# Side-chain changes in a minibinder for a phage tail assembly protein

The starting design is a 75-residue minibinder that rests two helices against its target, a phage tail assembly protein or one domain of it. All structures and binding effects described here are inferred by computation, not observed in experiments.

Target sequence: MKEIKLSKSVRAHGDELHVLELREPTGKDVRELGFPYTASGDAGVKMDAGVIAKYISRLAGVPPSSVDEMQPSDLNTISWEIVGFFLGNSAQDNS

Starting design: SMSAEEKREEAEARESIANIRGFVEFFQKRPRFSRNARERMREIIAVIRSLMRRFPQFRPQLRRYLRALQRFLAQ

The predicted pose of the binder on its target:
């Protein structure tokens, strides 16, 4: 579980949230949502904001409208935390 | 003057370079790298080399990112 402080609160489920708690993604999440980034010689390095928004909603347990309220700087911070789940620690080195 | 196609290609390259910078900054903050992270670094290096061939104007910036990623892989 990763805790992230928001610079500006968002509304979720009738409450104001100042902190999001993100669970780690599972294999099922990846199968359903895909990867938040790609790297290809022809296409370059891309961050998929739509996929990232879906990960935020699912991992934090908030509706998409809450993600829509987020400050761009908070979205950027959370995006890199989500990417970090996919870059993992050494214990997840399953090559 | 540049064509509409060329302007789109340059804009896409600039976006890709900004994302590459984000990855370099992310990796700089970490003491260790998983096999998955190392594989992503290698893929990003391949993208950097492709961009350097296609966009000579970005070579100095891209060389800095290339060197940083190579240093990370050497750790």
């Amino acid at each position: 579980m990763k805790e992230i402080k928001l610079s500006k609160s968002v509304r979720a489920h009738g409450d104001e949230l100042h902190v999001l708690e993100l669970r780690e993604p599972t294999g099922k999440d990846v199968r359903e949502l895909g990867f938040p980034y790609t790297a290809s010689g022809d296409a370059g390095v891309k961050m998929d904001a739509g996929v990232i928004a879906k990960y935020i909603s699912r991992l934090a347990g908030v509706p998409p409208s809450s993600v829509d309220e987020m400050q761009p700087s908070d979205l950027n911070t959370i995006s890199w935390e989500i990417v970090g789940f996919f870059l993992g620690n050494s214990a997840q080195d399953n090559s | 003057s540049m064509s509409a196609e060329e302007k789109r290609e340059e804009a896409e390259a600039r976006e890709s370079i900004a994302n590459i910078r984000g990855f370099v900054e992310f990796f700089q903050k970490r003491p260790r790298f998983s096999r998955n992270a190392r594989e992503r670094m290698r893929e990003i290096i391949a993208v950097i080399r492709s961009l350097m061939r296609r966009f000579p104007q970005f070579r100095p910036q891209l060389r800095r990112y290339l060197r940083a990623l190579q240093r990370f892989l050497a750790q």

On the binder's first helix, Ser16 and Asn19 hydrogen-bond to the backbone of target strand residue Val45, and Ile20 lies against it. Binder Phe23, Phe26 and Phe27 cover a hydrophobic surface that includes target helix residues Trp80 and Leu87. On the second helix, binder Arg40 meets target Tyr37 and Leu87, while binder Val47 sits against target Ala39, Ser40, Gly44 and Val45. This design is the first lead.

## E43M

E43M is predicted to be harmful. Glu43, on the binder's second helix, only grazes target Ala39. Methionine packs against it, a sensible nonpolar pairing that leaves the setback unexplained.

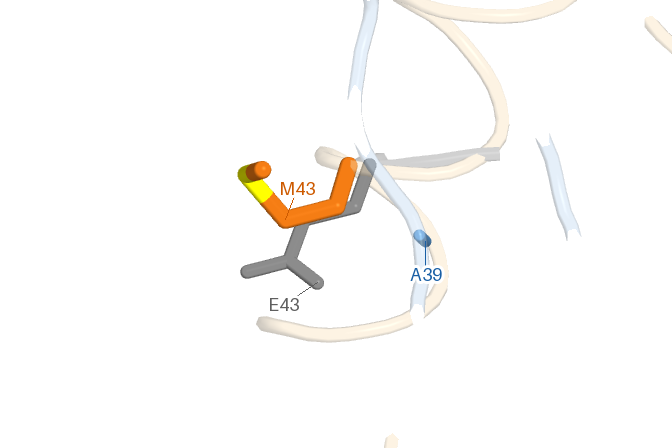
E43M beside target Ala39, with the old side chain gray, the new one orange and target residues blue. Here and below, any dashes link polar atoms that lie close in one sampled model; the discussion ignores those that don't recur across predictions.

## F23Y

With F23Y the modelled interface improves, and this variant becomes the current lead. Binder Phe23 touches target Tyr37, Val45, Met47, Trp80, Val83 and Leu87. Tyrosine keeps the aromatic ring but contacts only Val45, Trp80 and Val83, so the contacts do not account for the gain.

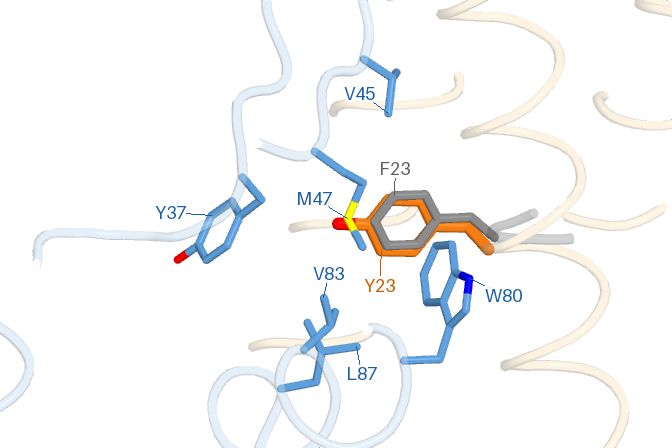
F23Y among target Tyr37, Val45, Met47, Trp80, Val83 and Leu87.

## F27S

F27S is computed to be strongly unfavorable, with no reliable binding arrangement. Binder Phe27 rests on target Leu87, and a small, polar serine probably cannot replace that hydrophobic cover.

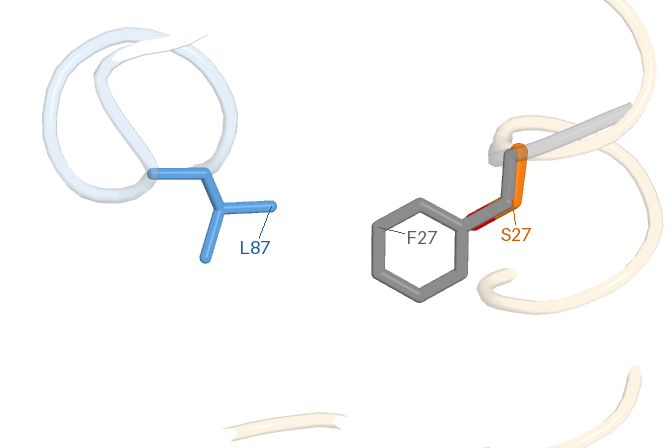
F27S near target Leu87, overlaid on the lead's pose.

## F33E

The modelled interface deteriorates sharply with F33E, leaving the binder's position uncertain. Phe33 lies in a binder loop and has no consistent target contact. Its ring may instead support the binder's own fold, a role ill suited to charged glutamate.

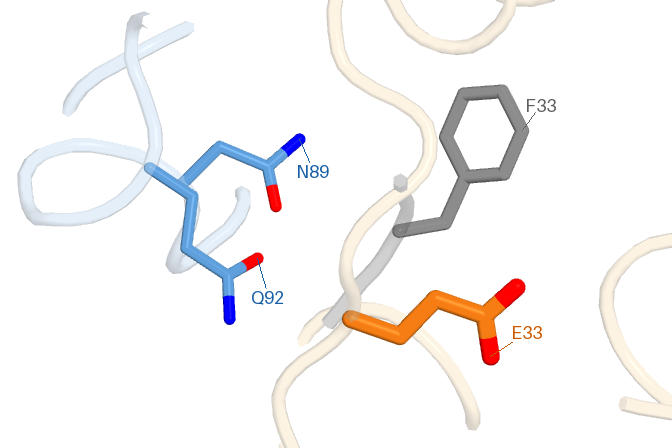
F33E near target Asn89 and Gln92.

## G22Q

G22Q is predicted to destabilize the complex. Gly22, on the binder's first helix, just reaches target Trp80. Glutamine packs on that ring and hydrogen-bonds to target Asn76 and Trp80, while binder Val47 and Arg54 also gain contacts. More contacts need not mean a better design.

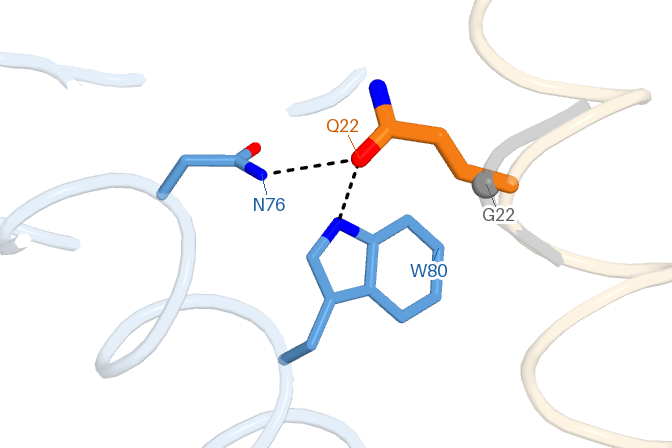
G22Q with target Asn76 and Trp80.

## G22L

G22L is predicted to be very harmful, and no dependable pose emerges. Leucine might seem a good partner for target Trp80, but where the binder had only glycine, its branched bulk may be harder to accommodate than a flexible glutamine.

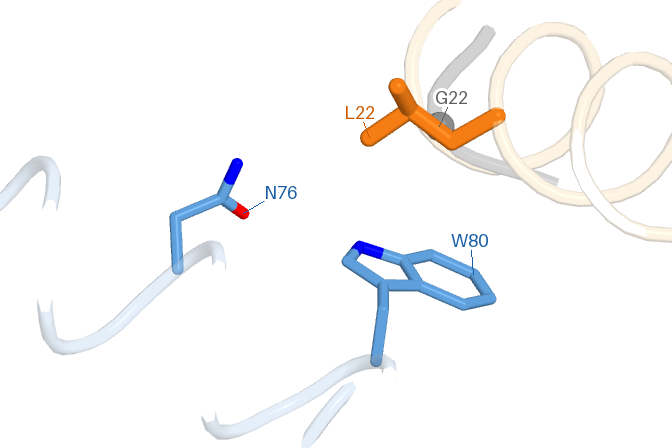
G22L with target Asn76 and Trp80.

## P31L

P31L is predicted to be harmless but no help, so proline stays. Binder loop residue Pro31 has no persistent target contact. Leucine reaches target Gln92, a polar partner that probably offers little hydrophobic burial.

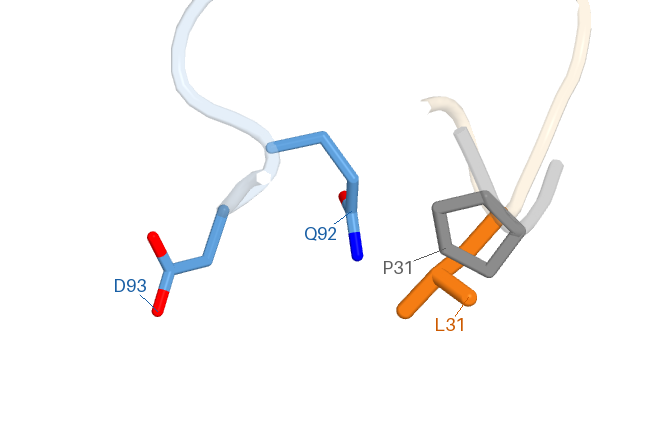
P31L near target Gln92 and Asp93.

## E43W

E43W is computed to be unfavorable. Binder Glu43's marginal contact with target Ala39 disappears, and the binder settles into a different pose in which the large tryptophan ring has no regular target partner.

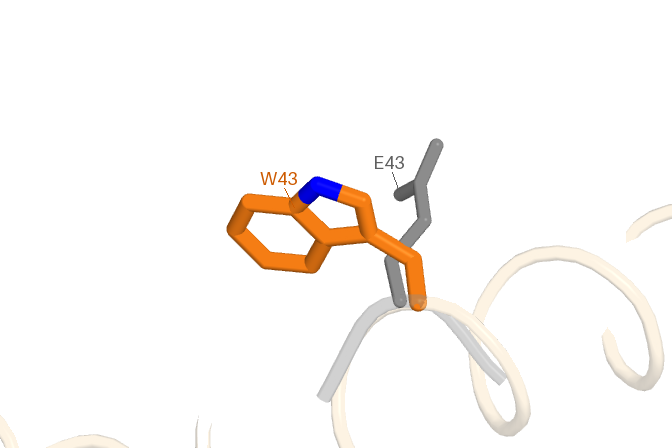
E43W with the old binder overlaid on the new pose and no target residue close enough to draw.

## R30K

R30K leaves the modelled interface essentially unchanged and is not adopted. Arg30, in the binder's loop, makes no lasting target contact. Lysine preserves the positive charge and only brushes target Asn89 and Asp93.

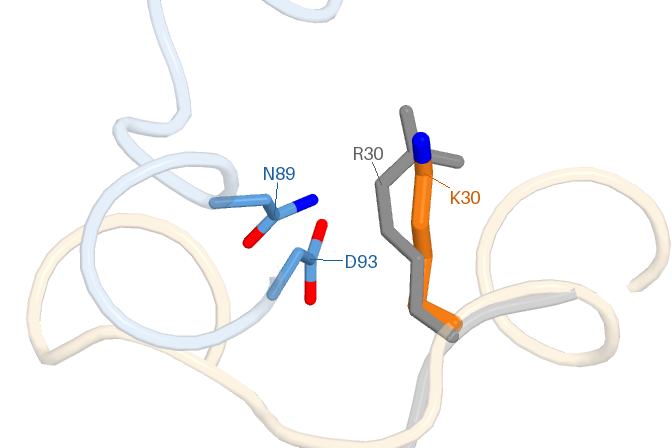
R30K near target Asn89 and Asp93.

## Y23P

Y23P is predicted to destabilize the complex severely, and the binder cannot be placed with confidence. Proline removes the ring that meets target Val45, Trp80 and Val83. It also lacks a backbone amide hydrogen, so it probably disrupts the binder's first helix.

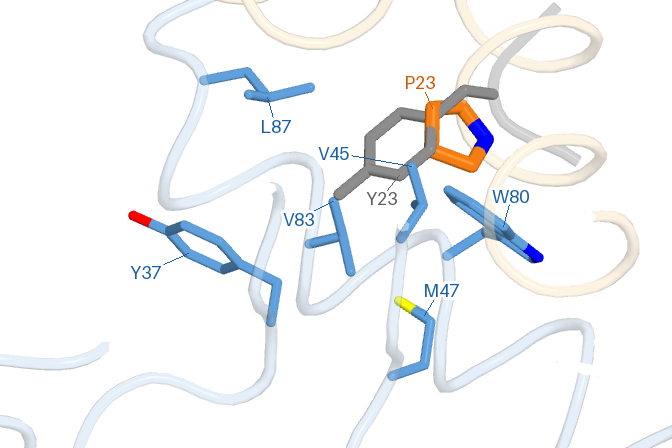
Y23P overlaid on the lead's pose, near target Val45, Trp80 and Val83.

## S16T

S16T is computed to be highly unfavorable, yielding no trustworthy pose. Binder Ser16 hydrogen-bonds to the backbone of target Val45. Threonine keeps a hydroxyl, but its extra methyl group may crowd this close approach of helix to strand.

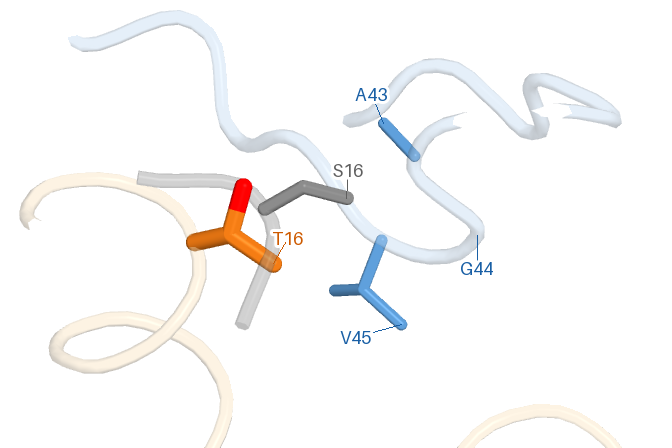
S16T beside target Ala43, Gly44 and Val45.

## E43V

E43V is computed to be roughly neutral, and the current lead stands. The pose shifts, and valine does not keep binder Glu43's light touch on target Ala39. None of the three nonpolar replacements at this position brings a predicted benefit.

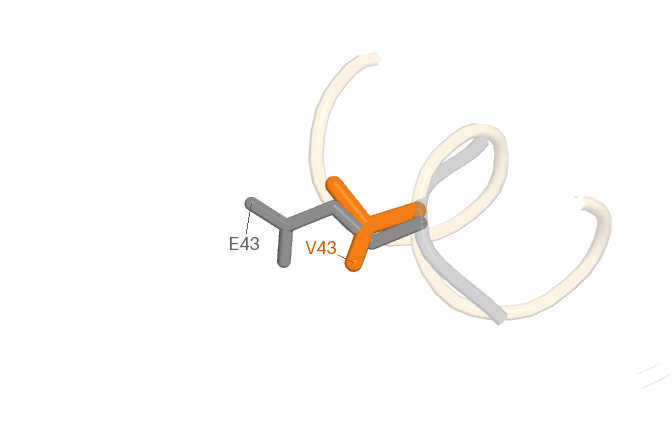
E43V with the old binder overlaid on the new pose and no target residue within drawing range.

## R30Q and R40F

Together, R30Q and R40F are predicted to be helpful, and both pass into the current lead. Unlike the arginine it replaces, binder Gln30 hydrogen-bonds to the backbone of target Asn89. Binder Phe40 gives up arginine's hydrogen bond to target Tyr37 but still packs on Tyr37 and Leu87, adding Thr38 and Ala39. A ring plausibly suits this largely nonpolar patch.

Binder Tyr23 also trades target Val83 for Tyr37 and a hydrogen bond to the Lys46 backbone. Binder Asn19 gains contact with target Lys46, and binder Ser34 loses its bond to the target Leu87 backbone. Neither change can be credited alone.

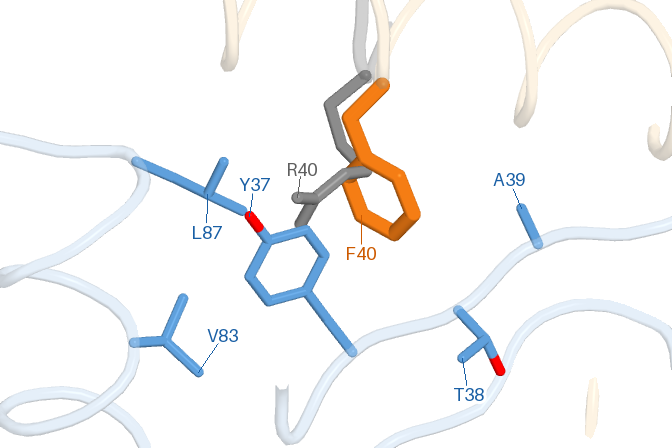
R40F against target Tyr37, Thr38, Ala39, Val83 and Leu87.

## F40K and V47M

Combining F40K with V47M is predicted to be very harmful, with no well-defined complex. Lysine puts a charge where binder Phe40 covers target Tyr37 and Leu87. Methionine lengthens binder Val47 where it lies close to target Ala39, Ser40, Gly44 and Val45. Either could be responsible.

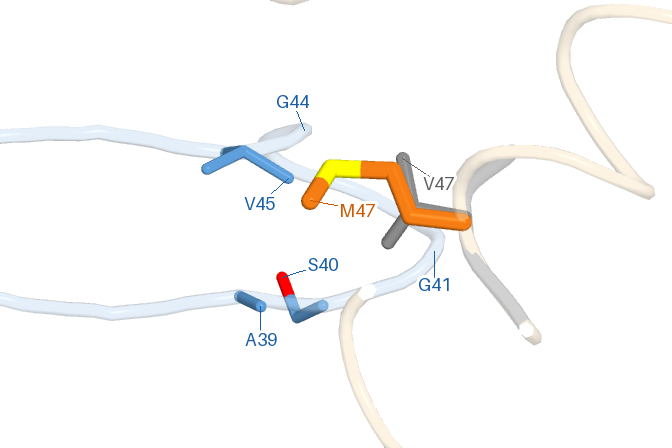
V47M overlaid on the lead's pose, near target Ala39, Ser40, Gly44 and Val45.

## F40Y

The modelled interface deteriorates with F40Y. Tyrosine retains binder Phe40's packing partners and adds a hydrogen bond to the backbone of target Thr38. However, binder Asn19 loses target Lys46, and binder Tyr23 loses both target Tyr37 and its bond to Lys46. Accommodating the hydroxyl may come at the first helix's expense.

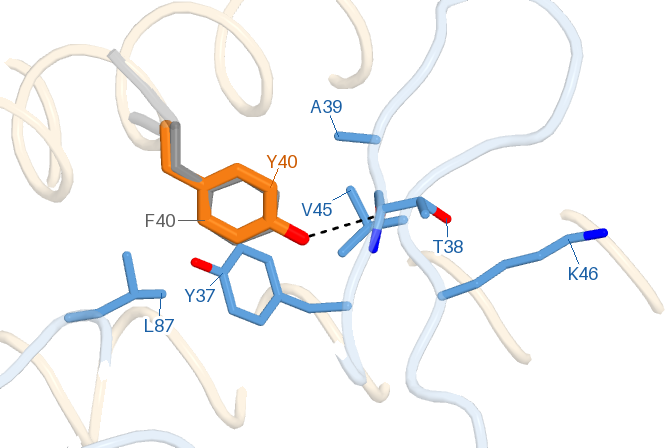
F40Y with target Tyr37, Thr38, Ala39, Val45, Lys46 and Leu87.

## S34D and F40L

The pair S34D and F40L is computed to be strongly unfavorable. In the binder's loop, Ser34 skims target Ser90 and Asp93, whereas aspartate skims Leu87. Binder Leu40 holds target Tyr37 and Leu87 but loses Thr38 and Ala39, and the first helix loses contacts with target Lys46 and Val83. Reduced coverage or the new negative charge could contribute; the variant does not separate them.

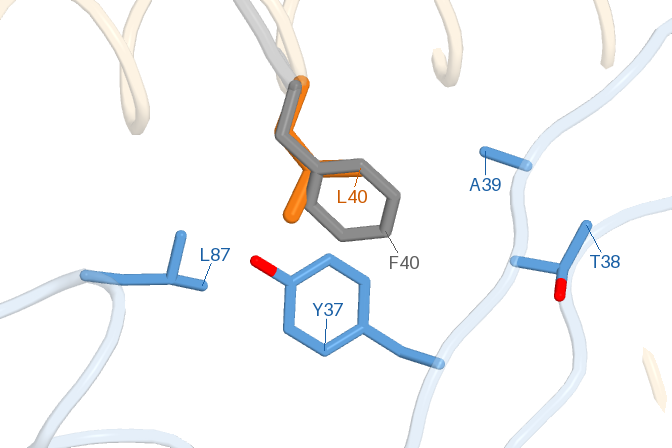
F40L with target Tyr37, Thr38, Ala39 and Leu87.

## Y23F

Y23F is predicted to stabilize the complex and is kept in the current lead. The binder's restored phenylalanine gives up target Lys46, including the hydrogen bond, keeps Tyr37, Val45 and Trp80, and picks up nonpolar Met47 and Leu87. Tyrosine was favored when the binder carried Arg30 and Arg40, so the preferred ring appears to depend on its surroundings.

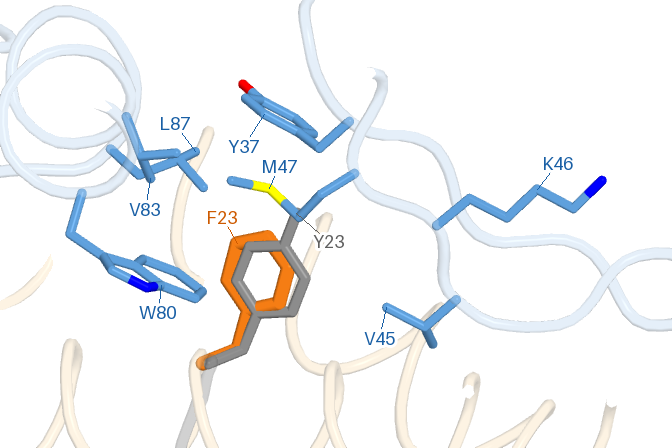
Y23F among target Tyr37, Val45, Lys46, Met47, Trp80 and Leu87.

## G22Q with Phe23, Gln30 and Phe40

In this background G22Q is predicted to be harmless, without enough benefit to be retained. Glutamine again turns binder Gly22's slight contact with target Trp80 into packing, now without hydrogen bonds. Binder Ala37 gains target Leu87 while binder Phe23 loses target Met47, perhaps an even exchange.

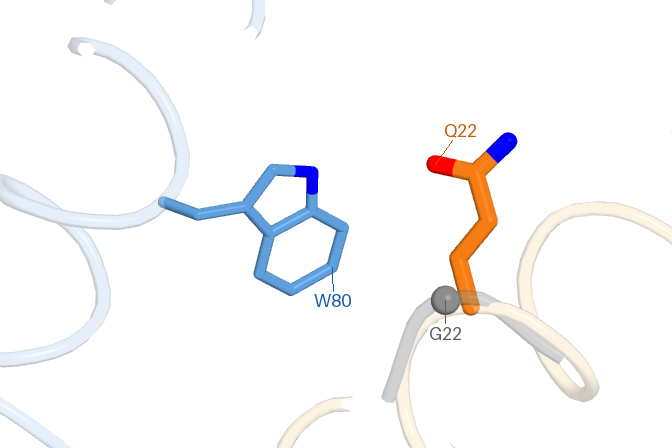
G22Q beside target Trp80.

## I20V and S34H

I20V and S34H together make little difference to the modelled interface, and neither is carried forward. Binder Val20, though smaller than isoleucine, still packs on target Val45. Where binder Ser34 grazes target Ala91 and Asp93, histidine packs on Asn89 and Ala91 and hydrogen-bonds to the Asn89 backbone. Binder Ala37 also reaches target Leu87. These additions may be worth little, or may offset a cost of valine.

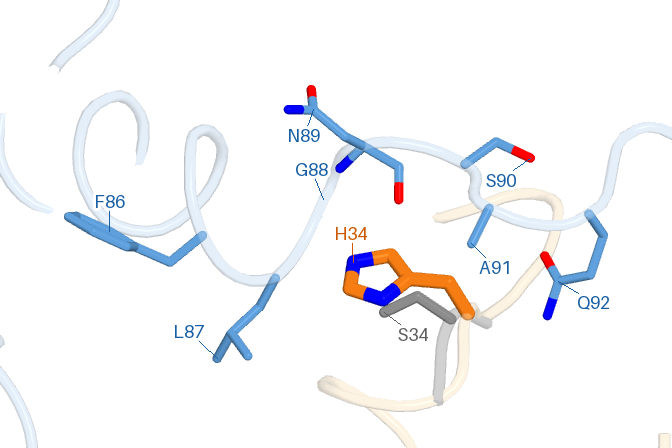
S34H near target Leu87, Asn89, Ser90 and Ala91.

## What the target asks of a binder

The best design differs from the start only by R30Q and R40F. It is computed to be far more favorable, with a confidently modelled interface.

Final design: SMSAEEKREEAEARESIANIRGFVEFFQKQPRFSRNAREFMREIIAVIRSLMRRFPQFRPQLRRYLRALQRFLAQ

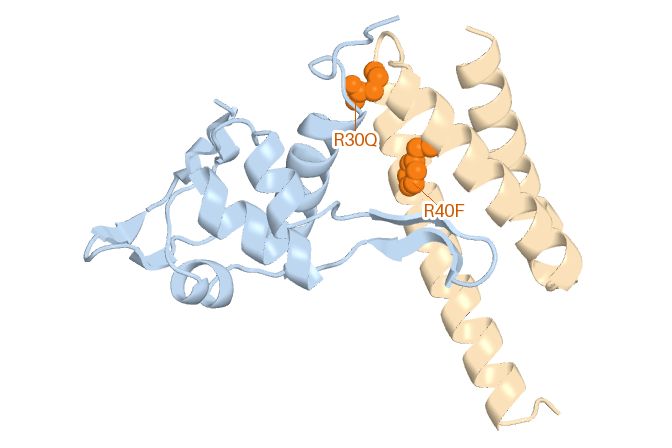
The final complex, with the target pale blue, the binder pale orange and side chains that differ from the start as orange spheres.

The predictions favor an aromatic center. Binder Phe23, Phe26, Phe27 and Phe40 all meet target Leu87 and between them cover Tyr37, Met47, Trp80 and Val83. Phenylalanine is preferred to tyrosine at binder position 40, and at 23 once Gln30 and Phe40 are present. Along the target strand at Val45, the favored design uses small Ser16 and polar Asn19 for backbone hydrogen bonds, with aliphatic Ile20, Ile44 and Val47 for packing. At the edge, binder Arg35 forms a salt bridge with target Asp93, though its contribution is untested.

The predictions argue against proline at binder position 23, serine at 27, threonine at 16, leucine at 22 and large nonpolar residues at 43. They also favor keeping binder Phe33, despite its lack of steady target contact. Extra contacts from binder positions 22 and 31 bring no computed gain, so preserving the hydrophobic center and the close fit to the strand appears to matter more than enlarging the interface.